The hard part of this site is that it asks for two kinds of chemistry at once. The target offers a greasy, partly aromatic patch, which rewards snug nonpolar packing. Around that patch sit several lysines and loops with exposed backbone groups, which reward charge and hydrogen bonds. A binder side chain that suits one neighborhood can be badly out of place a helical turn away. The target is a GyrI-like domain-containing protein from Methanobrevibacter, and the binder is a 93-residue helical minibinder.

Target sequence: MDMEIKEKIIPENLVALLEYSGDGLNNTLFELFEWAKESKVKIQGAPFSVFKNFNSEKEVHYCGVSIRGDDLKVPDCISIKSFSKHLVLSSIHVGSHDSAYKTYDEIVEYAGENNYTVLDTSYLVFFNNPLYTDKDHLISDVQVNVLKD

Starting binder: MTLVEQLREGKLNPDAWEFILEYVVLQSGSKKLFKKYRKLMDKYQKERNKVFSKYSGKEVSKYEFYLLVAEETLKLKKEMFKVIEKELKELEK

Folding the sequences together gives this model.
């Protein structure tokens, strides 16, 4: 087994979410950051996509970013959610986001071999900006929600 | 600790620094600073691509590859932070 899979505890955090579908990720990231700029919101980390079961081909997706702030006024298209403290298994993905399901499948296999229960929510955390990075040079973190048995 | 202080002291974790730096530059409201930032980031990204090519197809794990990219581009990252921090301080005047 490759030693790249790591257990991470993600603390409770406030998240701004914006829905996208198809090839809409880059425009959605742009809109999210423009909203944050105009709202003077404090961005707390890298943006990410949220998936159920990671492999849904037609699932509507969410782009999100951890934020700090209270009583924000948001347009209808942006949702503010509080994410509870959660445990993930994490592995770095290098290359196109289209192939990230392979990294997800590796994590699920590892979880089954190591007494974790896989939950249906997972994340693709963007370490470099897909607006400015060739697909083959993207770096991301695949994070799969788990419970430790 | 503020985002500016984290940038200056190099304490931003490597997972988030690219987006936090862009956000700080965007939040400044300075189109001149954003243009300078884009030039510096384009230079950084070009060097990162050379590192990708250098290790493409080699016997390194994905995590080791990520760390090698970070290490070999560190000088340009520090240079970019220094320039952007200076410009941000001048805008506060």
């Amino acid at each position: 087994m490759d030693m790249e899979i790591k257990e991470k505890i993600i603390p409770e955090n406030l998240v701004a979410l914006l829905e996208y579908s198809g090839d809409g990720l880059n425009n959605t990231l742009f809109e999210l950051f423009e909203w944050a700029k105009e709202s003077k919101v404090k961005i707390q980390g890298a943006p990410f996509s949220v998936f159920k079961n990671f492999n849904s081909e037609k699932e509507v997706h969410y782009c999100g970013v951890s934020i700090r702030g209270d009583d924000l006024k948001v347009p209808d298209c942006i949702s503010i959610k509080s994410f509870s403290k959660h445990l993930v298994l994490s592995s770095i993905h290098v290359g196109s986001h289209d192939s990230a399901y392979k990294t997800y499948d590796e994590i699920v296999e590892y979880a089954g071999e190591n007494n974790y229960t896989v939950l249906d929510t997972s994340y693709l955390v963007f370490f470099n900006n897909p607006l400015y990075t060739d697909k083959d040079h993207l770096i991301s973190d695949v994070q799969v929600n788990v419970l430790k048995d | 600790m503020t985002l500016v202080e984290q940038l200056r002291e190099g304490k931003l974790n490597p997972d988030a620094w690219e987006f936090i730096l862009e956000y700080v530059v965007l939040q400044s409201g300075s189109k001149k600073l954003f243009k300078k930032y884009r030039k510096l980031m384009d230079k950084y990204q070009k060097e990162r691509n050379k590192v990708f090519s250098k290790y493409s197809g080699k016997e390194v794990s994905k995590y080791e590859f990520y760390l090698l990219v970070a290490e070999e581009t560190l000088k340009l990252k520090k240079e970019m932070f220094k320039v952007i921090e200076k410009e941000l301080k001048e805008l506060e005047k």

On the target, the greasy part includes Phe33, Ala36, Pro47, Val94, Phe126, Phe127 and Ile139. The lysines include Lys6, Lys8, Lys37, Lys40 and Lys42, and Asn128 and Asn129 sit in a loop beside the patch. The binder covers this mostly with helices 2, 3 and 4. All structures and binding changes here come from a prediction model, and nothing has been tested at the bench. "The parent" always means the best design so far, and each mutant is compared with it.

The first mutant combines Tyr23Arg, Phe52Leu and Tyr63Trp. In the parent, the binder's Tyr23 on helix 2 packs against the target's Phe33, Ala36, Lys37 and Ile43, and its side chain hydrogen-bonds to the backbone of Ala36 and Val41. Phe52 on helix 3 packs on target Val94, His137 and Ile139, while Tyr63 on helix 4 lies on Glu4 and Lys6. The trio is strongly disfavored by the calculation, so the parent stays. The model finds no pose it trusts, so new contacts can't be read. Arginine at 23 would put positive charge near target Lys37, a plausible problem, but the three swaps can't be separated.

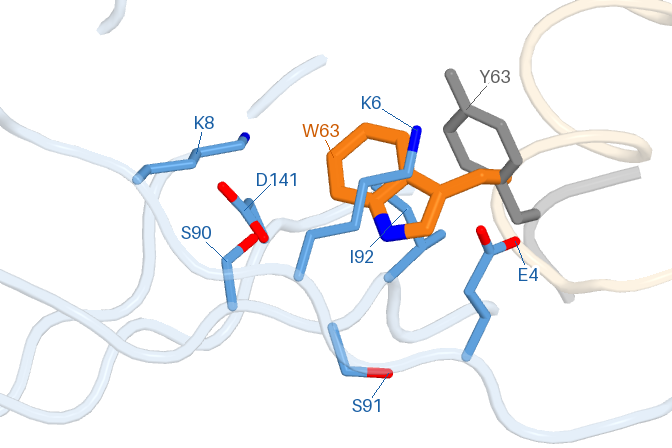
Close-up of Tyr63Trp near target residues Glu4, Lys6 and Ile92, with the old side chain gray, the new one orange and the target's residues blue. In every panel, a dashed line is a polar contact in that particular model; the text goes by what most predictions agree on, which may be fewer bonds.

Next come Tyr23Pro, Phe65Ile and Tyr66Trp. Tyr23 has the contacts just described. Phe65 packs on target Val94, and Tyr66 on target Phe127 and Ile139, both from helix 4. Computed binding goes down by a large margin, and the parent is kept. Again there is no reliable pose to inspect. Proline in the middle of a helix tends to disrupt it, which may be the main trouble, though the other two swaps could contribute.

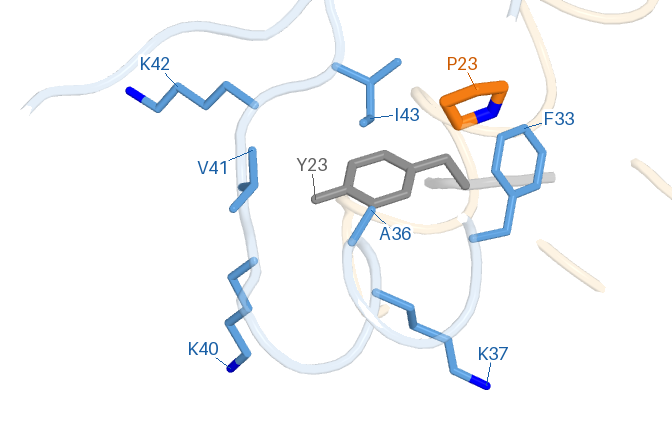
Close-up of Tyr23Pro beside target residues Phe33, Ala36, Lys37, Val41 and Ile43.

Now Leu12Glu/Arg48Gln. Leu12, on helix 1, has no steady contact with the target. Arg48, on helix 3, packs on target Asn128 and hydrogen-bonds to Thr133. This mutant is a far better predicted binder, and both swaps carry forward into a new parent. The direct contacts don't explain it: Glu12 still has no steady partner, and Gln48 only grazes Asn128 and His137. Elsewhere, the binder's Glu9 gains a salt bridge with target Lys42, Met1 packs on that same lysine, and Phe19 now reaches Phe127. Extra negative charge on helix 1 may suit the lysine-rich side of the target, but neither swap can claim the gain alone.

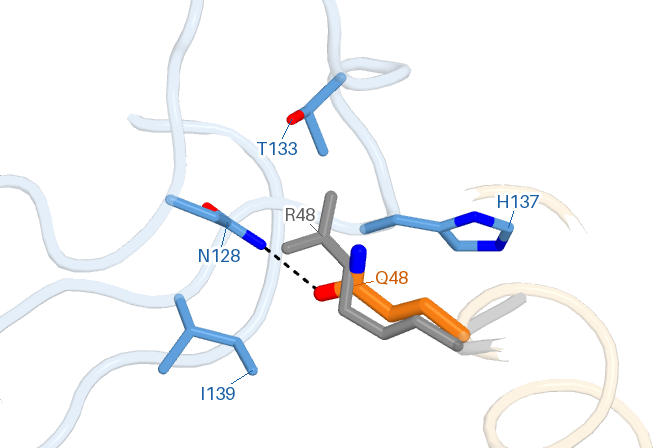
Close-up of Arg48Gln near target residues Asn128, Thr133, His137 and Ile139.

The following mutant is Glu18Lys/Ser61Thr. Glu18, on helix 2, packs on target Asn128, and its side chain hydrogen-bonds to the backbone of Asn129. Ser61, in a loop, just brushes Asp2 and Glu4. The pair makes a poorer predicted binder, and the parent stands. Lys18 keeps the packing on Asn128 but loses the hydrogen bond, while Thr61 makes only glancing contact, as Ser61 did. Phe19 also loses target Phe127 and Pro130. The missing hydrogen bond is a reasonable suspect, not a proven one.

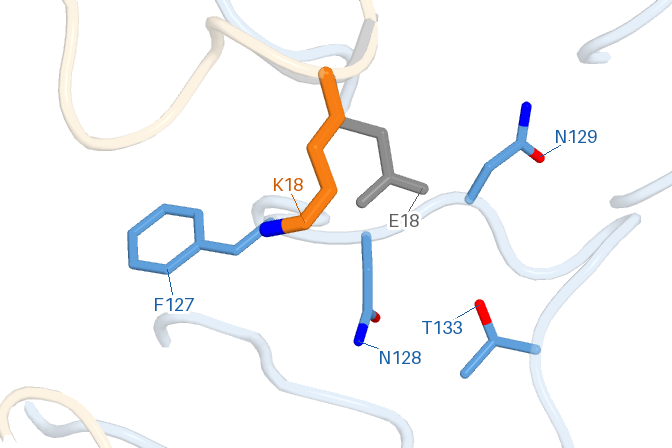
Close-up of Glu18Lys near target residues Phe127, Asn128, Asn129 and Thr133.

Phe19Glu/Tyr23Glu changes two helix 2 aromatics together. Phe19 sits on target Phe33, Pro47, Phe126, Phe127, Asn128, Asn129 and Pro130, and Tyr23 covers the neighboring stretch around Phe33 and Ile43. The calculation strongly disfavors the double swap, which is dropped. No trustworthy pose comes out. The likely reason is simple: two negatively charged side chains are poor substitutes for aromatic rings against a greasy surface.

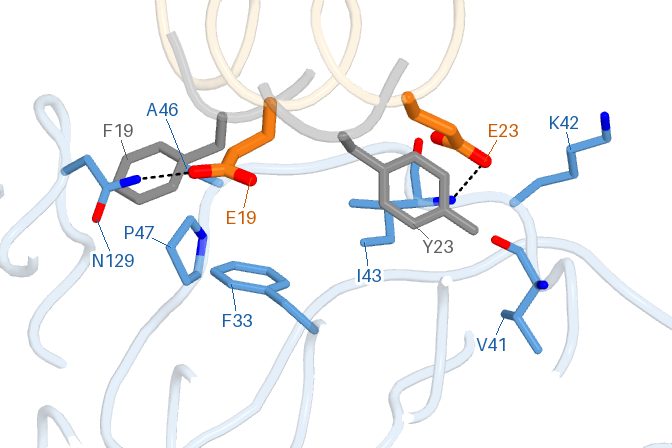
Close-up of Phe19Glu and Tyr23Glu near target residues Phe33, Ile43, Pro47 and Asn129.

Phe19Pro, Asn49Phe and Phe52Met arrive together. Phe19 has the broad contacts listed above. Asn49, on helix 3, packs on and hydrogen-bonds to target His137, and Phe52 packs on Val94, His137 and Ile139. The combination is predicted to diminish binding severely, leaving the parent unchanged. Pro19 retains only Ala46 and Pro47, Phe49 packs on Thr133 and His137 without the old hydrogen bond, and Met52 lets go of Val94. Proline is both smaller than phenylalanine and awkward within a helix, so position 19 may be the weak point, but this mutant can't prove it.

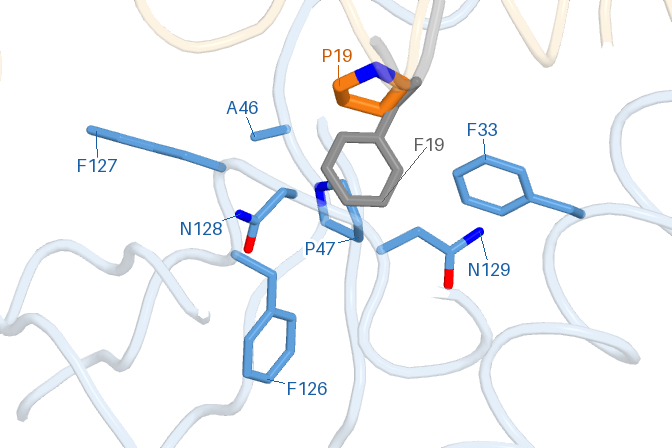
Close-up of Phe19Pro near target residues Phe33, Pro47, Phe126, Phe127 and Asn129.

Leu26Trp/Arg38Trp puts two large aromatics at the edge of the interface. Leu26, on helix 2, hardly meets target Lys37, while Arg38, on helix 3, packs on Tyr132. Computed binding is essentially level with the parent, so the swaps aren't adopted. Trp26 does pack on target Phe30, Phe33 and Lys37, and Trp38 still packs on Tyr132. Against that, Phe19 loses Phe127 and Gln45 loses a hydrogen bond to the backbone of Tyr132. Gains and losses may roughly cancel.

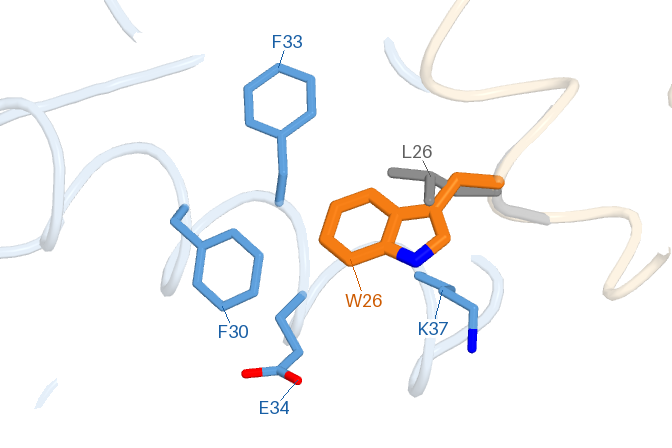
Close-up of Leu26Trp near target residues Phe30, Phe33, Glu34 and Lys37.

In Ala16Glu/Tyr23Lys, both positions are on helix 2. Ala16 packs on target Gly45 and Ala46, and Tyr23 has its usual ring packing and two hydrogen bonds. This one is a far poorer predicted binder than the parent, which remains in place. Glu16 keeps Gly45 only. Lys23 packs on Ile43 and hydrogen-bonds to its backbone, but gives up Phe33, Ala36 and Lys37. Losing the aromatic ring probably costs packing, and the added positive charge sits in a lysine-rich area.

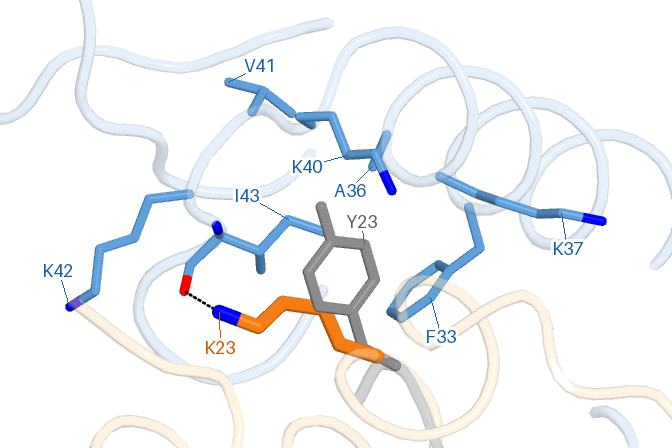
Close-up of Tyr23Lys near target residues Phe33, Ala36, Lys37, Val41 and Ile43.

Asp15Glu, Gln27Arg and Tyr63Arg form the next mutant. Asp15, in the loop before helix 2, packs on target Phe127. Gln27 packs on Lys37, and Tyr63 on Lys6. The set is favored by the calculation, a plain improvement, and all three swaps join the parent. Glu15 keeps Phe127 and adds a salt bridge with target Lys8. Arg27 packs on Lys37 and Lys40, and its side chain hydrogen-bonds to the backbone of Val41. Arg63's side chain does the same to the backbone of Met3 and Glu4, despite sitting near the like-charged Lys6. The opposite-charge pairing at Lys8 is one likely help, but the three swaps' shares are unknown.

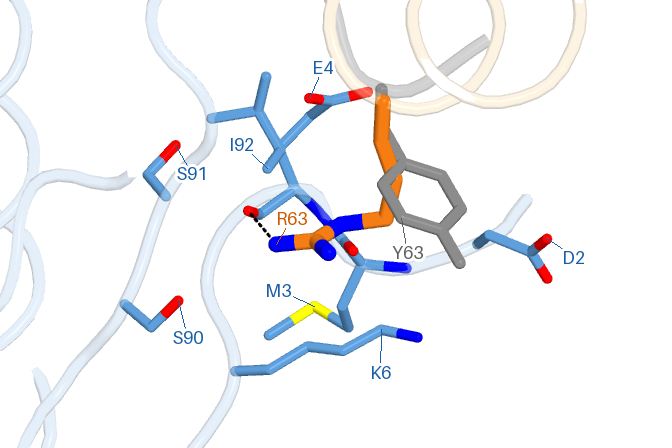
Close-up of Tyr63Arg near target residues Met3, Glu4, Lys6 and Ile92.

Phe19His/Arg63Leu follows. Phe19 packs on target Phe33, Pro47, Phe126, Asn128, Asn129 and Pro130 in the current parent, and Arg63 makes the contacts just described. The prediction barely moves, and the parent is retained. His19 packs on Ala46, Pro47 and Asn129, and its side chain hydrogen-bonds to the backbone of Phe126 and Phe127. Leu63 packs on Glu4 but has no polar group to replace arginine's hydrogen bonds. Histidine is aromatic as well as polar, which may be why it is tolerated here.

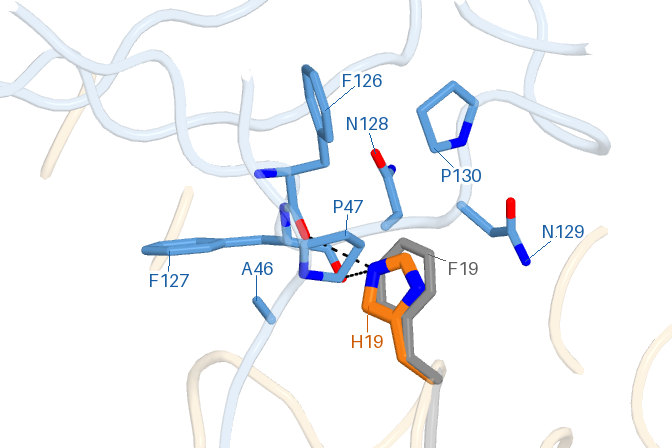
Close-up of Phe19His near target residues Pro47, Phe126, Phe127 and Asn129.

With Ala16Leu/Leu26Glu, a small residue touching target Gly45 and Ala46 grows, and a peripheral leucine that grazes Lys37 becomes charged. The calculation comes down heavily against the pair, and neither is kept. The binder shifts on the target: Leu16 packs on Phe33, Ile43 and Pro47, Glu26 packs on Phe30, and the Glu15 salt bridge with Lys8 is gone. The extra bulk of leucine may not fit where alanine did, though Leu26Glu could share the blame.

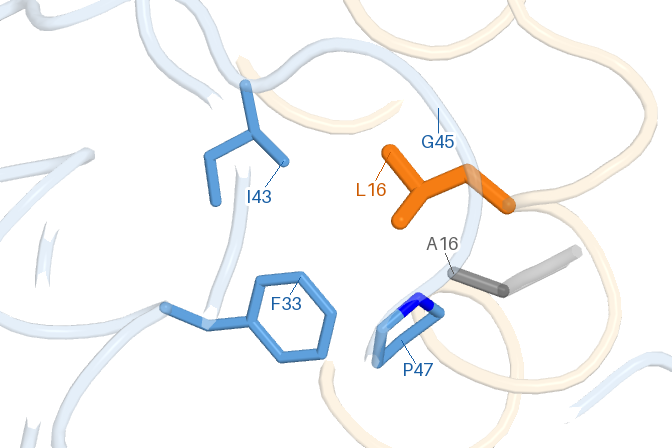
Close-up of Ala16Leu near target residues Phe33, Ile43, Gly45 and Pro47, with the old binder laid onto the new pose.

Lys62Gln/Tyr66Asp alters helix 4. Lys62 packs on target Ile92 and Val94, and Tyr66 on Ile92, Phe127 and Ile139. Computed binding drops sharply, so the parent carries on. Gln62 has only passing contacts, including Ile92 and His93, and Asp66 merely grazes Ile92. Binder Val69 also loses Ile139. A small, charged aspartate is a likely poor replacement for a tyrosine ring on a nonpolar surface.

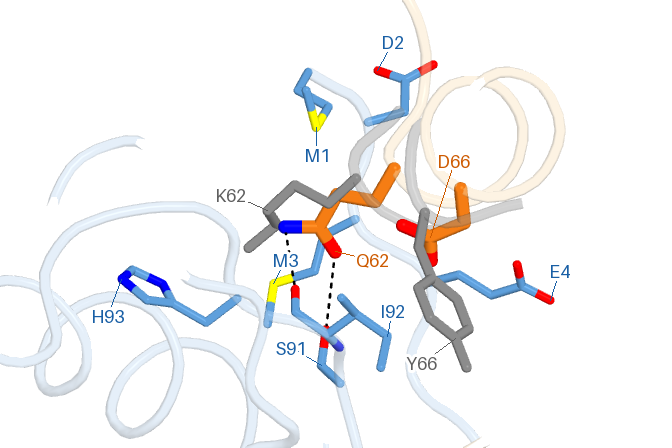
Close-up of Lys62Gln and Tyr66Asp near target residues Asp2, Glu4, Ile92 and His93.

Glu22Ala, Phe52Tyr and Arg63Leu are tried together. Glu22, on helix 2, hydrogen-bonds to target Asn129. Phe52 packs on Val94, His137 and Ile139, and Arg63 holds the Met3 and Glu4 backbone. The triple mutant is a poorer predicted binder, and none of it is carried on. Ala22 has no steady contact. Tyr52 hydrogen-bonds to the backbone of His137 but no longer packs on Val94, and Leu63 only skims Glu4, Lys6 and Ile92. Fewer polar contacts may explain the loss, but it can't be pinned to one position.

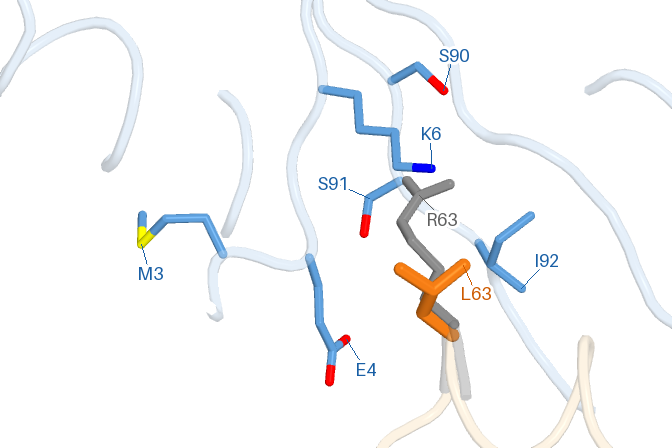
Close-up of Arg63Leu near target residues Met3, Glu4, Lys6 and Ile92.

Another triple is Glu15Trp, Tyr23Gln and Arg27Glu. Glu15 pairs with target Lys8 and packs on Phe127, Tyr23 has its familiar contacts, and Arg27 packs on Lys37 and Lys40 while bonding to the Val41 backbone. This is predicted to weaken binding greatly, and the parent holds. Trp15 keeps Phe127 without the salt bridge. Gln23 hydrogen-bonds to the backbone of Val41 and Ile43 but loses Phe33, Ala36 and Lys37. Glu27 scarcely touches Lys40 and Val41. Gln23's lack of a ring is one probable cost among several.

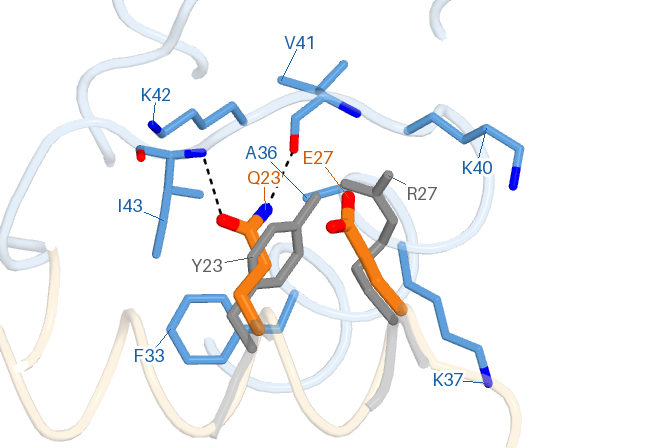
Close-up of Tyr23Gln and Arg27Glu near target residues Phe33, Lys37, Lys40, Val41 and Ile43.

Ala16Leu, Phe19Leu and Lys62Leu make three leucines at once. The parent's residues there meet, in turn, target Gly45 and Ala46, the Phe33/Pro47/Phe126 region, and Ile92 with Val94. The mutant is a much poorer predicted binder and goes no further. The binder now docks differently: Leu16 has no steady contact, Leu19 packs on His137, and Leu62 lands on Leu29, Phe33, Pro47, Asn129 and Leu131. Added greasiness may favor that alternative docking, but the swaps aren't separable.

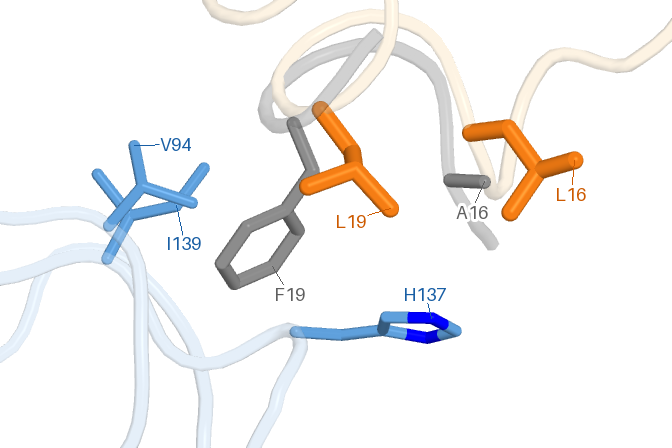
Close-up of Phe19Leu and Ala16Leu near target residues Val94, His137 and Ile139, with the old binder laid onto the new pose.

Then Ala16Leu, Tyr23Met and Arg27Lys, all on helix 2. Ala16 touches Gly45 and Ala46, Tyr23 combines packing with two hydrogen bonds, and Arg27 packs on Lys37 and Lys40 and bonds to the Val41 backbone. Computed binding falls steeply, and the parent survives. Leu16 packs on Ile43, Gln44 and Gly45. Met23 still packs on Phe33, Ala36, Lys37 and Ile43, but both hydrogen bonds vanish. Lys27 keeps its bond to Val41 and loses Lys40. Methionine can't hydrogen-bond as tyrosine's hydroxyl does, which may matter here, alongside the bulkier residue at 16.

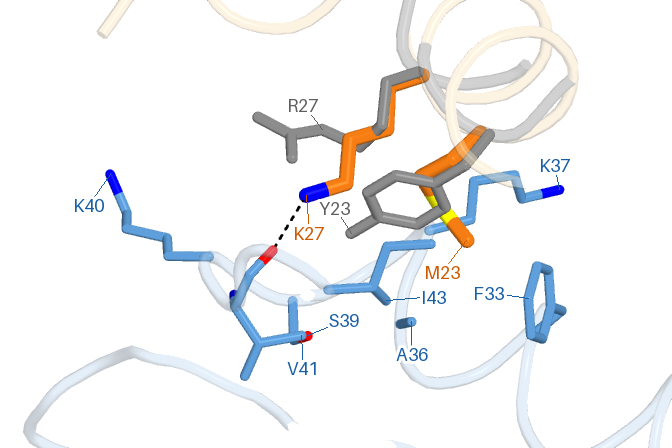
Close-up of Tyr23Met and Arg27Lys near target residues Phe33, Ala36, Lys37, Lys40 and Val41.

The overall best is therefore the parent carrying Leu12Glu, Arg48Gln, Asp15Glu, Gln27Arg and Tyr63Arg, a far better predicted binder than the starting design.

Final binder: MTLVEQLREGKENPEAWEFILEYVVLRSGSKKLFKKYRKLMDKYQKEQNKVFSKYSGKEVSKREFYLLVAEETLKLKKEMFKVIEKELKELEK

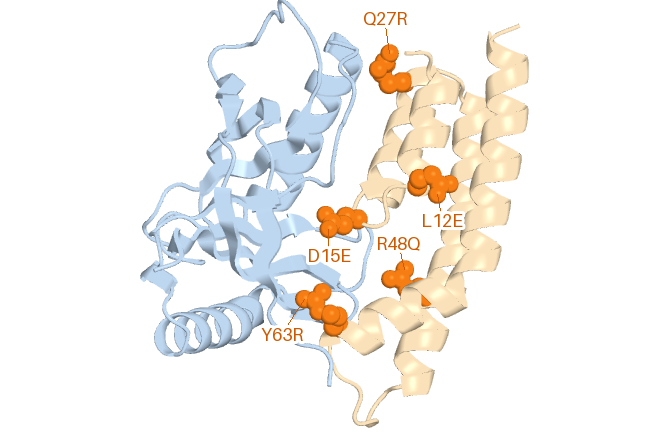
The whole final complex, with the target pale blue, the binder pale orange and the side chains that differ from the start shown as orange spheres.

So what does this target want? The predictions favor a helix 2 that carries much of the interface. Position 23 looks best as tyrosine, which both packs on Phe33 and Ile43 and hydrogen-bonds to the backbone of Ala36 and Val41. Arginine, proline, glutamate, lysine, glutamine and methionine all appear in much poorer mutants, though always with company. Position 19 favors an aromatic: phenylalanine is kept, histidine is tolerated in its one pairing, and glutamate, proline and leucine all sit in heavy losers. Position 16 seems to want to stay small, since every mutant with leucine or glutamate there does far worse, again never alone.

Around that core, polar groups have a place where they find partners. Glu15 faces Lys8, Glu18 and Glu22 serve Asn129, and Arg27 reaches the Val41 backbone. At 63, arginine came in with a gain, but leucine appears in one level mutant and one poorer one, so its value is less certain. On helices 3 and 4, the predictions favor keeping Phe52 and Tyr66 as rings over the Val94, Phe127 and Ile139 surface, with Lys62 alongside. What to avoid is charge in place of those core aromatics, proline within helix 2, and extra bulk at 16. The large gain with Leu12Glu/Arg48Gln is a reminder that direct contacts don't explain everything, and testing those two swaps separately would be informative.